Variants of a minibinder against dTDP-4-dehydrorhamnose 3,5-epimerase

The target was a bacterial dTDP-4-dehydrorhamnose 3,5-epimerase: MAAEAAASDARPEEFAVNVTAPSRFDGPVAEAFRKATSDRTPLFVPTVHYADDRGWSLMNQLQGVMSGDGQVNFSVQYPGVVKAWHRHTKQTDFWMCLVGHIKVGVLDQDSGRAWSIVIGEKRPGVVIIPPPLWHGAATVGNEQAGLLYYVTHAYDPANPDEERTPPDAFSGFPWHVEHR

The starting binder was: SLKQKVNELAWELMPHFFRRFVGEVDLSVSLSDDDEIEVDSTIDSDEPEYVAQFVSEFHDFLQDAFDDYLS

The two are predicted to dock like this:
Amino acid sequence: MAAEAAASDARPEEFAVNVTAPSRFDGPVAEAFRKATSDRTPLFVPTVHYADDRGWSLMNQLQGVMSGDGQVNFSVQYPGVVKAWHRHTKQTDFWMCLVGHIKVGVLDQDSGRAWSIVIGEKRPGVVIIPPPLWHGAATVGNEQAGLLYYVTHAYDPANPDEERTPPDAFSGFPWHVEHR
Amino acid sequence: SLKQKVNELAWELMPHFFRRFVGEVDLSVSLSDDDEIEVDSTIDSDEPEYVAQFVSEFHDFLQDAFDDYLS
């Protein structure tokens, strides 16, 4: 779909000034899920890694979140790639960067609030993105990034719950590193 | 449910399976209405052999874990 050019008319510096990190949530992802939904905000839940003979730590990471209605996906993203923007009306996304790093961008079009966080091997954890927030991922650095993500509603090609607009639709959002 | 269990296994297993650059990959995991595991690639161009092999190997890995759960 052709992108709207309306975002290119926005005042870019106002957007860039308003970009903050998602709040950190120290606790179960299921509780963070409820809070992110209630507050209409992204949250970051750091991964706690255990050295365990049985390897249980990642098995329980999304305990209380997953259902048969959802779907697990995996995507590899080359350096320099930006995959944005997407939003949903029902679906919540749970994003974990397994290899390399991604910049996660999140934007609430109604309020003008925006968030970004770099996650990956040096900041392991899950970013929770509730509807209807716009979101996307930019590969950070010169290495590919591997993104494992769970969505609460599997894609339905007959009735898709996804809206897209190009990465530059919201003027001033900093997908690229700016020198100062 | 069985669909939920497949999702849980996919989340648990992908980190242990993924070990190298495989190029541009975009895949999803599901359980069909006939209780068959599906691992689908959404690459727009002709699927390179290494992507097809990655998808097949992960499918088999996941299927083995699922069969073990059912036993």
């Amino acid at each position: 779909m052709a992108a709207e050019a309306a975002a290119s008319d926005a005042r870019p510096e106002e957007f860039a000034v308003n970009v903050t990190a998602p709040s950190r949530f120290d606790g179960p992802v299921a509780e963070a899920f409820r809070k992110a939904t209630s507050d209409r905000t992204p949250l970051f839940v750091p991964t706690v890694h255990y050295a365990d003979d049985r390897g249980w730590s990642l098995m329980n990471q999304l305990q209380g979140v997953m259902s048969g209605d959802g779907q697990v996906n995996f995507s590899v993203q080359y350096p320099g790639v930006v995959k944005a923007w997407h939003r949903h009306t029902k679906q919540t996304d749970f994003w974990m960067c397994l290899v390399g790093h991604i910049k996660v961008g999140v934007l609430d079009q109604d309020s003008g609030r925006a968030w970004s966080i770099v996650i990956g091997e040096k900041r392991p954890g899950v970013v929770i993105i509730p509807p209807p927030l716009w979101h996307g991922a930019a590969t950070v650095g010169n290495e590919q990034a591997g993104l494992l993500y769970y969505v609460t509603h599997a894609y339905d090609p007959a009735n898709p719950d996804e809206e897209r607009t190009p990465p530059d639709a919201f003027s001033g959002f900093p997908w690229h590193v700016e020198h100062r | 449910s069985l669909k939920q269990k497949v999702n849980e296994l996919a989340w648990e297993l992908m980190p242990h399976f993924f070990r190298r650059f495989v190029g541009e990959v975009d895949l999803s995991v599901s359980l069909s209405d006939d209780d068959e595991i599906e691992v689908d690639s959404t690459i727009d161009s002709d699927e390179p052999e290494y992507v097809a092999q990655f998808v097949s190997e992960f499918h088999d890995f996941l299927q083995d874990a699922f069969d073990d759960y059912l036993s």

All structures and binding outcomes were computational predictions, and none was measured.

Mutant 1. D26E and L27R altered the binder's first strand, where D26 grazed target S75 and Y149, and L27 lay against target F74 and paired with its backbone. The swaps were expected to reduce affinity greatly. E26 hydrogen-bonded to target Y149 and R27 kept the backbone pairing, but replacing a hydrophobic side chain with a charged one beside F74 was probably costly.

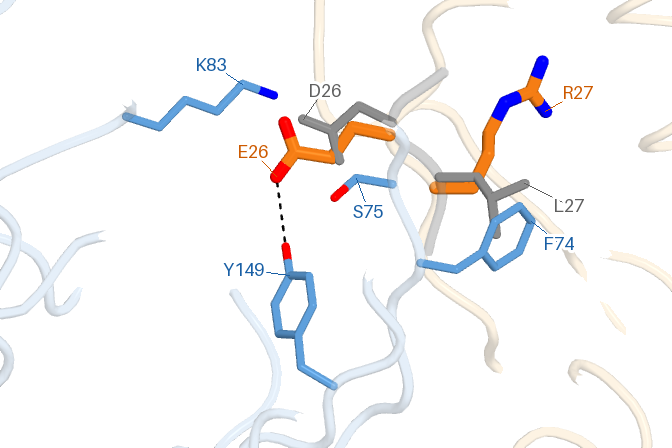
D26E and L27R, with old side chains gray, new ones orange, and target F74, S75, K83 and Y149 blue. Only one of the repeated predictions is pictured each time, with dashes for its possible hydrogen bonds; some don't hold up in repeat predictions, and the text doesn't count them.

Mutant 2. The starting binder received M14A, G23A and E24I. M14, in the first helix, had touched target F74 and L148, while loop residue G23 skimmed target Y78 and strand residue E24 rested on it. A large reduction in affinity was expected. The binder could not be placed reliably, so lost hydrophobic bulk at position 14 was only one possible cause.

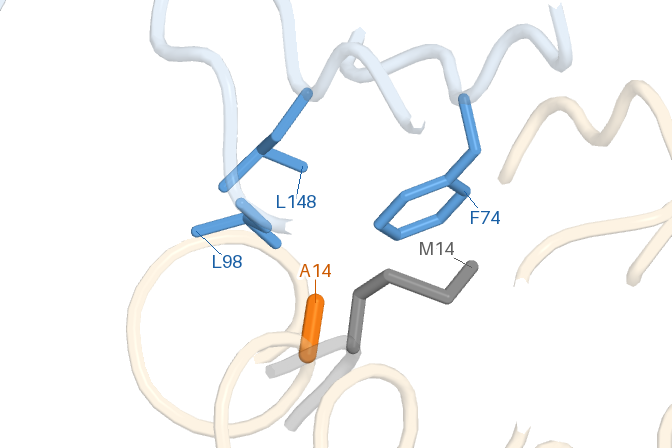
M14A with target F74, L98 and L148.

Mutant 3. M14G, F21M and L27R replaced two binder residues touching target F74 and a loop phenylalanine that brushed target Q144. Expected affinity was sharply reduced, and no dependable binding geometry emerged. Glycine may have loosened the helix, while arginine again brought charge to a hydrophobic patch.

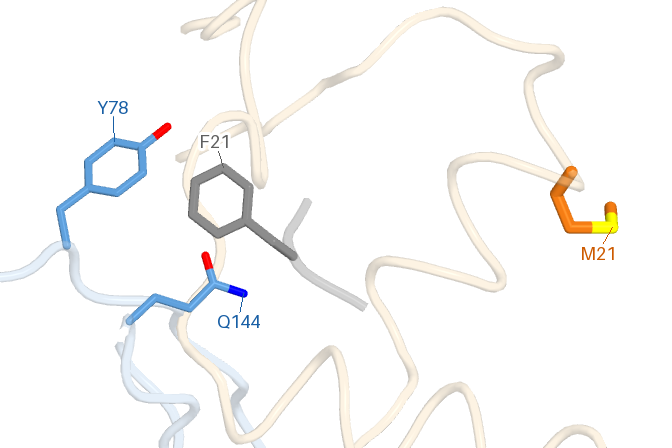
F21M, laid onto the earlier design's pose, with target Y78 and Q144.

Mutant 4. A10M changed a first-helix contact with target V72, and F54V a second-helix contact with target F74. The pair was expected to enhance affinity and became the running best. M10 reached target N73 as well as V72, whereas V54 made no lasting contact. Repacking over this target strand may have helped, although neither swap was tested alone.

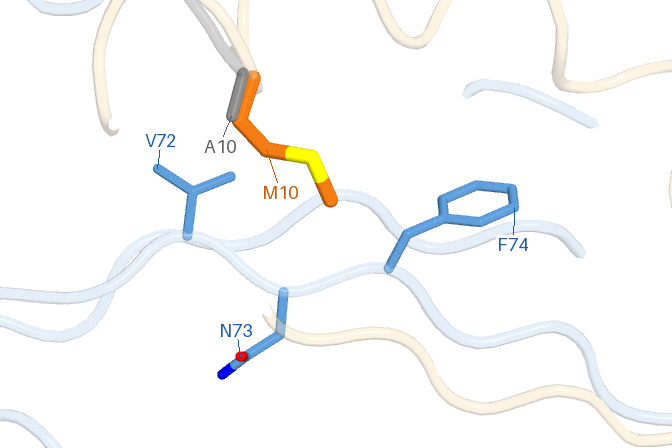
A10M with target V72, N73 and F74.

Mutant 5. F21E was combined with V25I. Binder F21 had come to lie on target F74, with a backbone hydrogen bond to target Q144, and V25 paired with target V76. This mutant was expected to reduce affinity. I25 kept the pairing and reached F74, but E21 merely touched Q144, suggesting that a carboxylate was a poor substitute for nonpolar cover there.

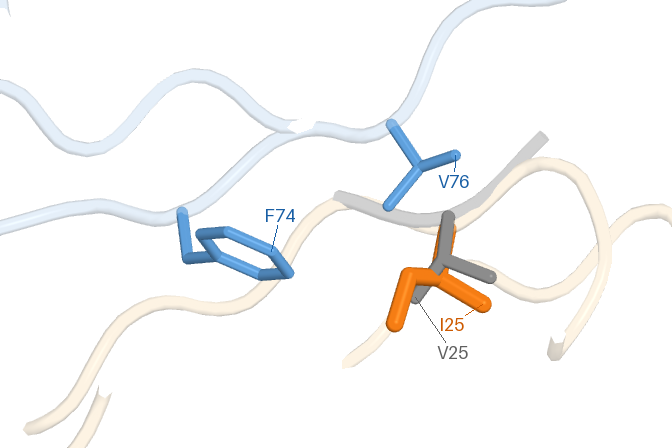
V25I with target F74 and V76.

Mutant 6. K3L, E12L and M14I ran along the binder's first helix, where K3 had touched target G68, E12 target M59, and M14 target F74 and L148. With affinity expected to be enhanced, all three were carried forward. The binder shifted, settling L3 among target M66, S67, G70, Q71, V72 and Y150. I14 met target F74 and L98, and L12 had no stable partner. The broader packing of L3 plausibly contributed.

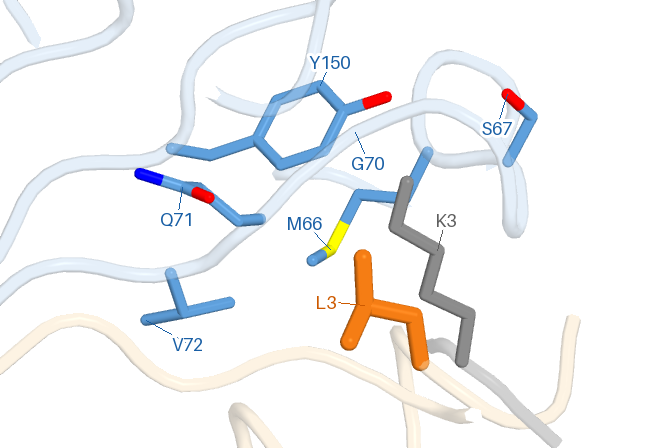
K3L with target M66, V72 and Y150, the old binder laid onto the new pose.

Mutant 7. L12E and I14M restored two starting residues, replacing a leucine without steady contacts and an isoleucine on target F74 and L98. The swaps were expected to reduce affinity relative to the running best. E12 remained unengaged and M14 kept both partners. Binder F21 lost target F74, but the contacts otherwise offered little explanation.

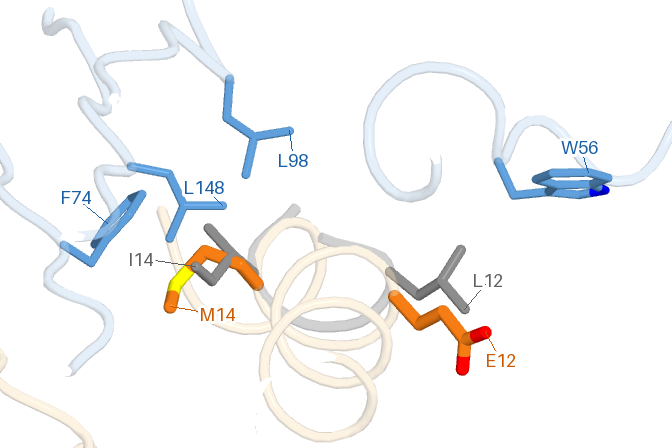
I14M and L12E with target W56, F74, L98 and L148.

Mutant 8. I14M was paired with F18A in the first helix. I14 had touched target F74 and L98, and F18 had spanned target F74, V76, V99 and Q144 to G146. A steep reduction in affinity was expected. Both new residues touched only F74, and binder L3 lost target Q71 and Y150. A new salt bridge from binder R19 to target E121 apparently could not offset the thinner packing in this background.

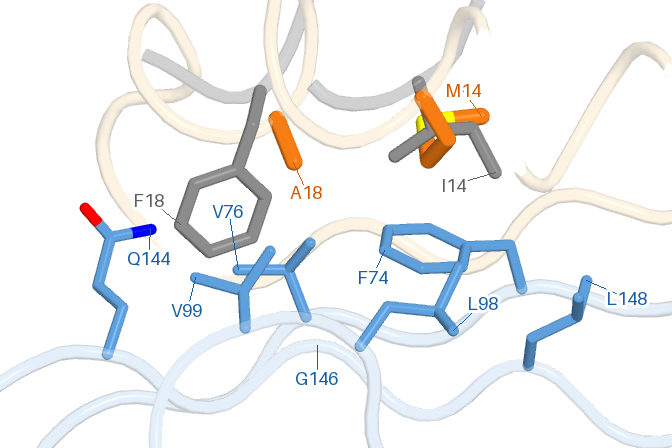
F18A and I14M with target F74, V76, L98 and V99.

Mutant 9. The swaps were L3K, K5L and E24R. Binder L3 had nestled between target M66 and Y150, K5 had no regular partner, and E24 lightly touched target Y78 and K83. Together they were expected to reduce affinity greatly. The binder moved, and K3 traded hydrophobic packing for contact with target G68 and hydrogen bonds to G70 and Q71. R24 lay on target Y78 near the positive K83, so repulsion may have added to the cost.

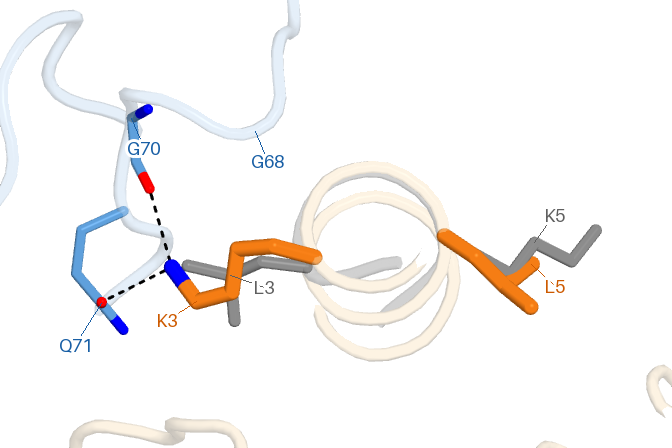
L3K and K5L with target G68, G70 and Q71, the old binder laid onto the new pose.

Mutant 10. L3K was joined by W11F and D68E. Binder L3 sat as before, W11 lay against target M59, M96, L98 and L148, and second-helix D68 had no stable contact. Expected affinity was much reduced. In a shifted pose, K3 touched only target G68, while F11 still occupied the hydrophobic patch. The smaller ring may have filled it less well, but its effect could not be separated.

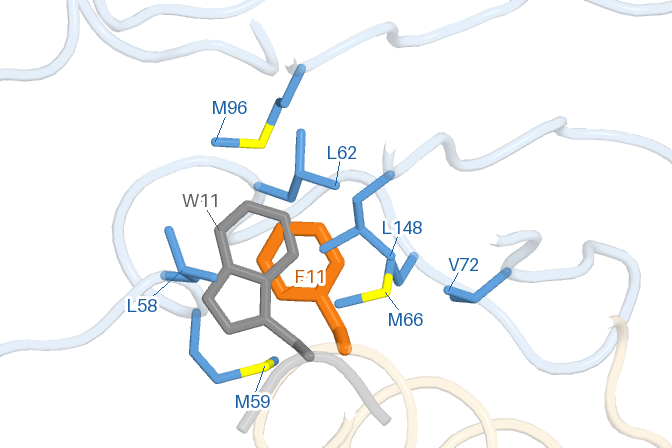
W11F with target L58, L62, M96 and L148, the old binder laid onto the new pose.

Mutant 11. M10A, I14M and F18A changed one face of the first helix, where M10 had touched target V72, I14 target F74 and L98, and F18 the patch around target V76 and V99. The combination was expected to enhance affinity and became the running best. The binder repositioned, with A10 on V72, A18 on F74 and L98, and M14 on target F74, L98 and L148. Only M10A distinguished this from mutant 8, suggesting that a small residue at 10 let the helix settle with M14 and A18.

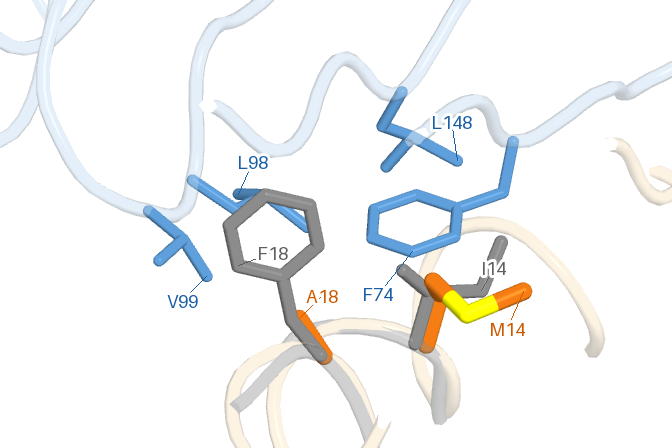
F18A and I14M with target F74, L98, V99 and L148, the old binder laid onto the new pose.

Mutant 12. L3K and A18F replaced a leucine now touching only target G68 and an alanine on target F74 and L98. They were expected to reduce affinity substantially. K3 kept G68, but F18 touched only F74, and binder M14 lost L98. The bulky ring probably no longer suited the repositioned helix.

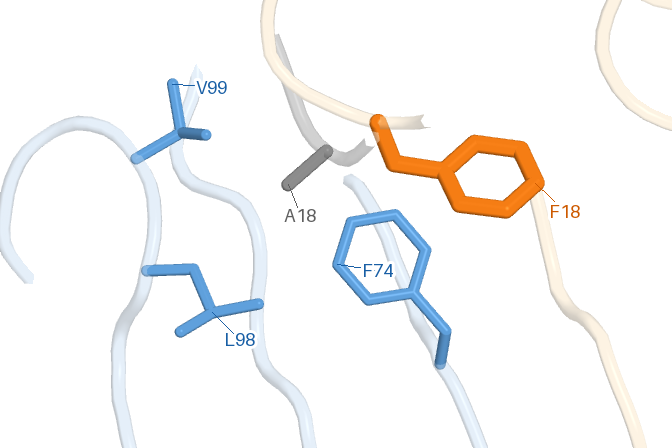
A18F with target F74, L98 and V99.

Mutant 13. R19K altered the first helix's salt bridge to target E121, and Q53E a second-helix residue without steady contacts. Affinity was expected to stay about the same, and the running best was retained. K19 preserved the bridge and touched target V99, so either positive side chain appeared adequate.

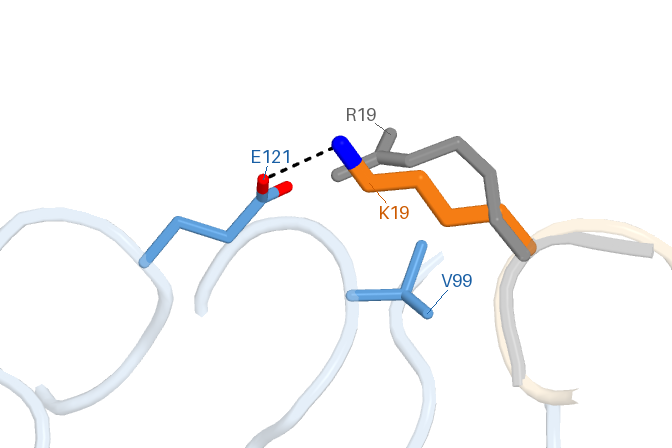
R19K with target V99 and E121.

Mutant 14. G23L and V29I changed binder residues that hydrogen-bonded through their backbones, G23 to target Q144 and V29 to target Q71 and V72. Reduced affinity was expected. I29 stayed paired with V72 and packed against it, but the bonds to Q71 and Q144 disappeared. The loop may have needed glycine's flexibility.

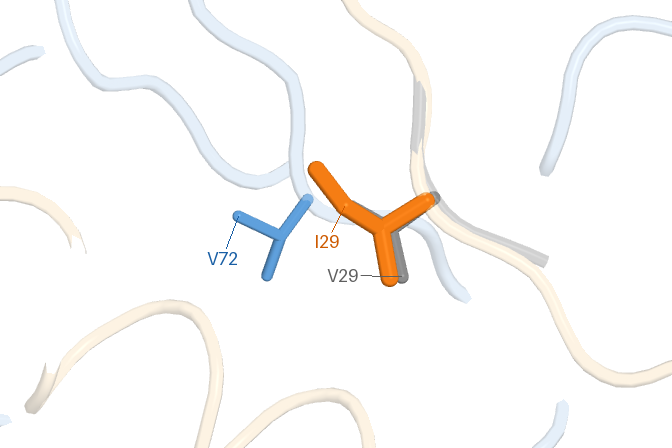
V29I with target V72.

Mutant 15. L3K, R19K and V25I altered the binder's contacts with target G68, E121 and V76, respectively. Expected affinity was essentially unchanged, and the swaps were not kept. Each new residue retained its partner, which probably explained the tolerance. This also pointed to A18F as the likelier liability in mutant 12.

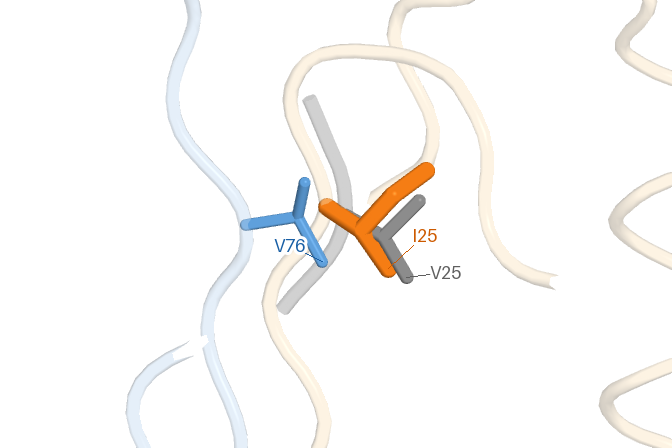
V25I with target V76.

Mutant 16. N7V, E8R and S28N were made together. Binder N7 had hydrogen-bonded to the backbone of target G70 and V72, E8 touched target M66, and S28 bonded to target N73. The swaps were expected to reduce affinity severely. The pose changed, with V7 on M66 and V72, R8 on target M59, and N28 still bonded to N73. Valine's side chain could not replace asparagine's hydrogen bonds, a likely part of the loss.

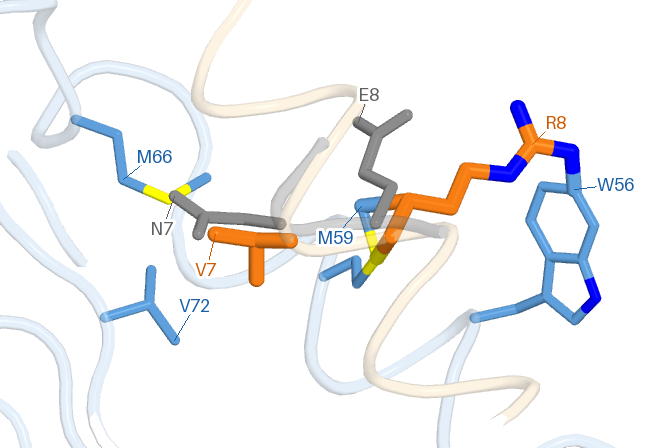
N7V and E8R with target M59, M66 and V72, the old binder laid onto the new pose.

Mutant 17. A10I and E24F replaced binder residues resting on target V72 and Y78, respectively. A reduction in affinity was expected. Both contacts survived, but binder L3 lost target G68, and N7 lost target M66 and Y150. The branched isoleucine may have nudged the start of the helix away.

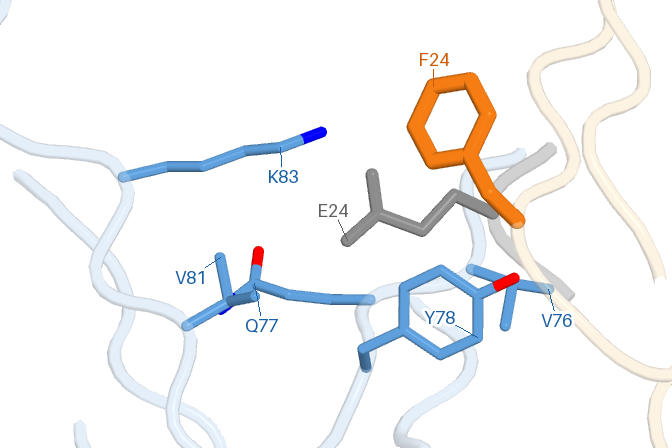
E24F with target V76, Y78, V81 and K83.

Mutant 18. A10S, F21L and S30N changed binder residues that touched target V72, F74 and, faintly, Q71, respectively. No appreciable change in affinity was expected, and the running best stood. S10 and L21 kept their predecessors' contacts, and N30 hydrogen-bonded to Q71. A small residue at 10 and a hydrophobic one at 21 seemed sufficient.

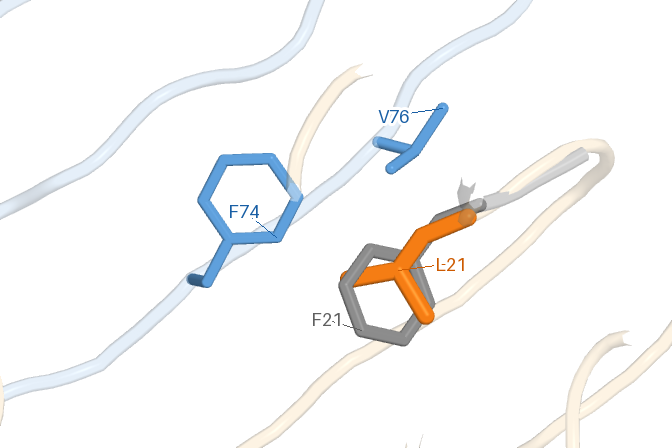
F21L with target F74 and V76.

Mutant 11 was the best overall. Its net swaps, K3L, E12L, F18A and F54V, were expected to enhance affinity greatly over the start, and its interface was predicted with confidence. Its sequence was: SLLQKVNELAWLLMPHFARRFVGEVDLSVSLSDDDEIEVDSTIDSDEPEYVAQVVSEFHDFLQDAFDDYLS

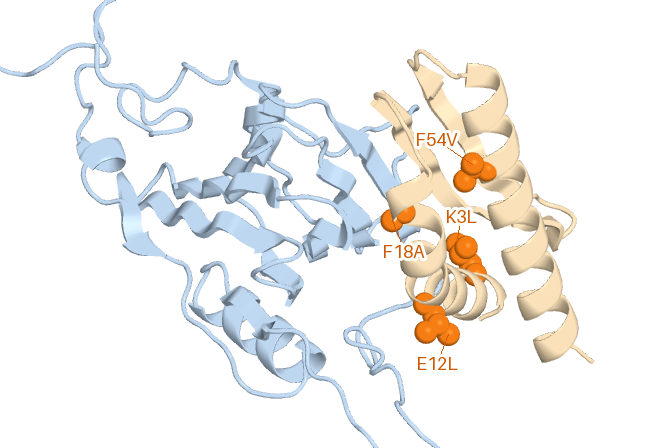
The final complex, with the target pale blue, the binder pale orange, and side chains that differ from the start as orange spheres.

The predictions favored a binder strand whose V25, L27 and V29 paired with the backbone of target V76, F74 and V72, beside a helix covering the adjacent hydrophobic surface. On that helix, they favored a hydrogen-bonding asparagine at 7, a large aromatic tryptophan at 11 against target M96 and L148, and methionine or isoleucine at 14, depending on its neighbors. Small residues at both 10 and 18 suited M14 best. Either arginine or lysine at 19 served target E121, and phenylalanine or leucine at 21 covered target F74. Leucine at binder position 3 appeared to matter less in the final pose.

The swaps to avoid, inferred from mutants with several changes each, were those that put charge at binder position 21 or 27, placed arginine at 24 near target K83, truncated 14, replaced N7, W11 or G23, or added bulk at 10 or 18 once both were small.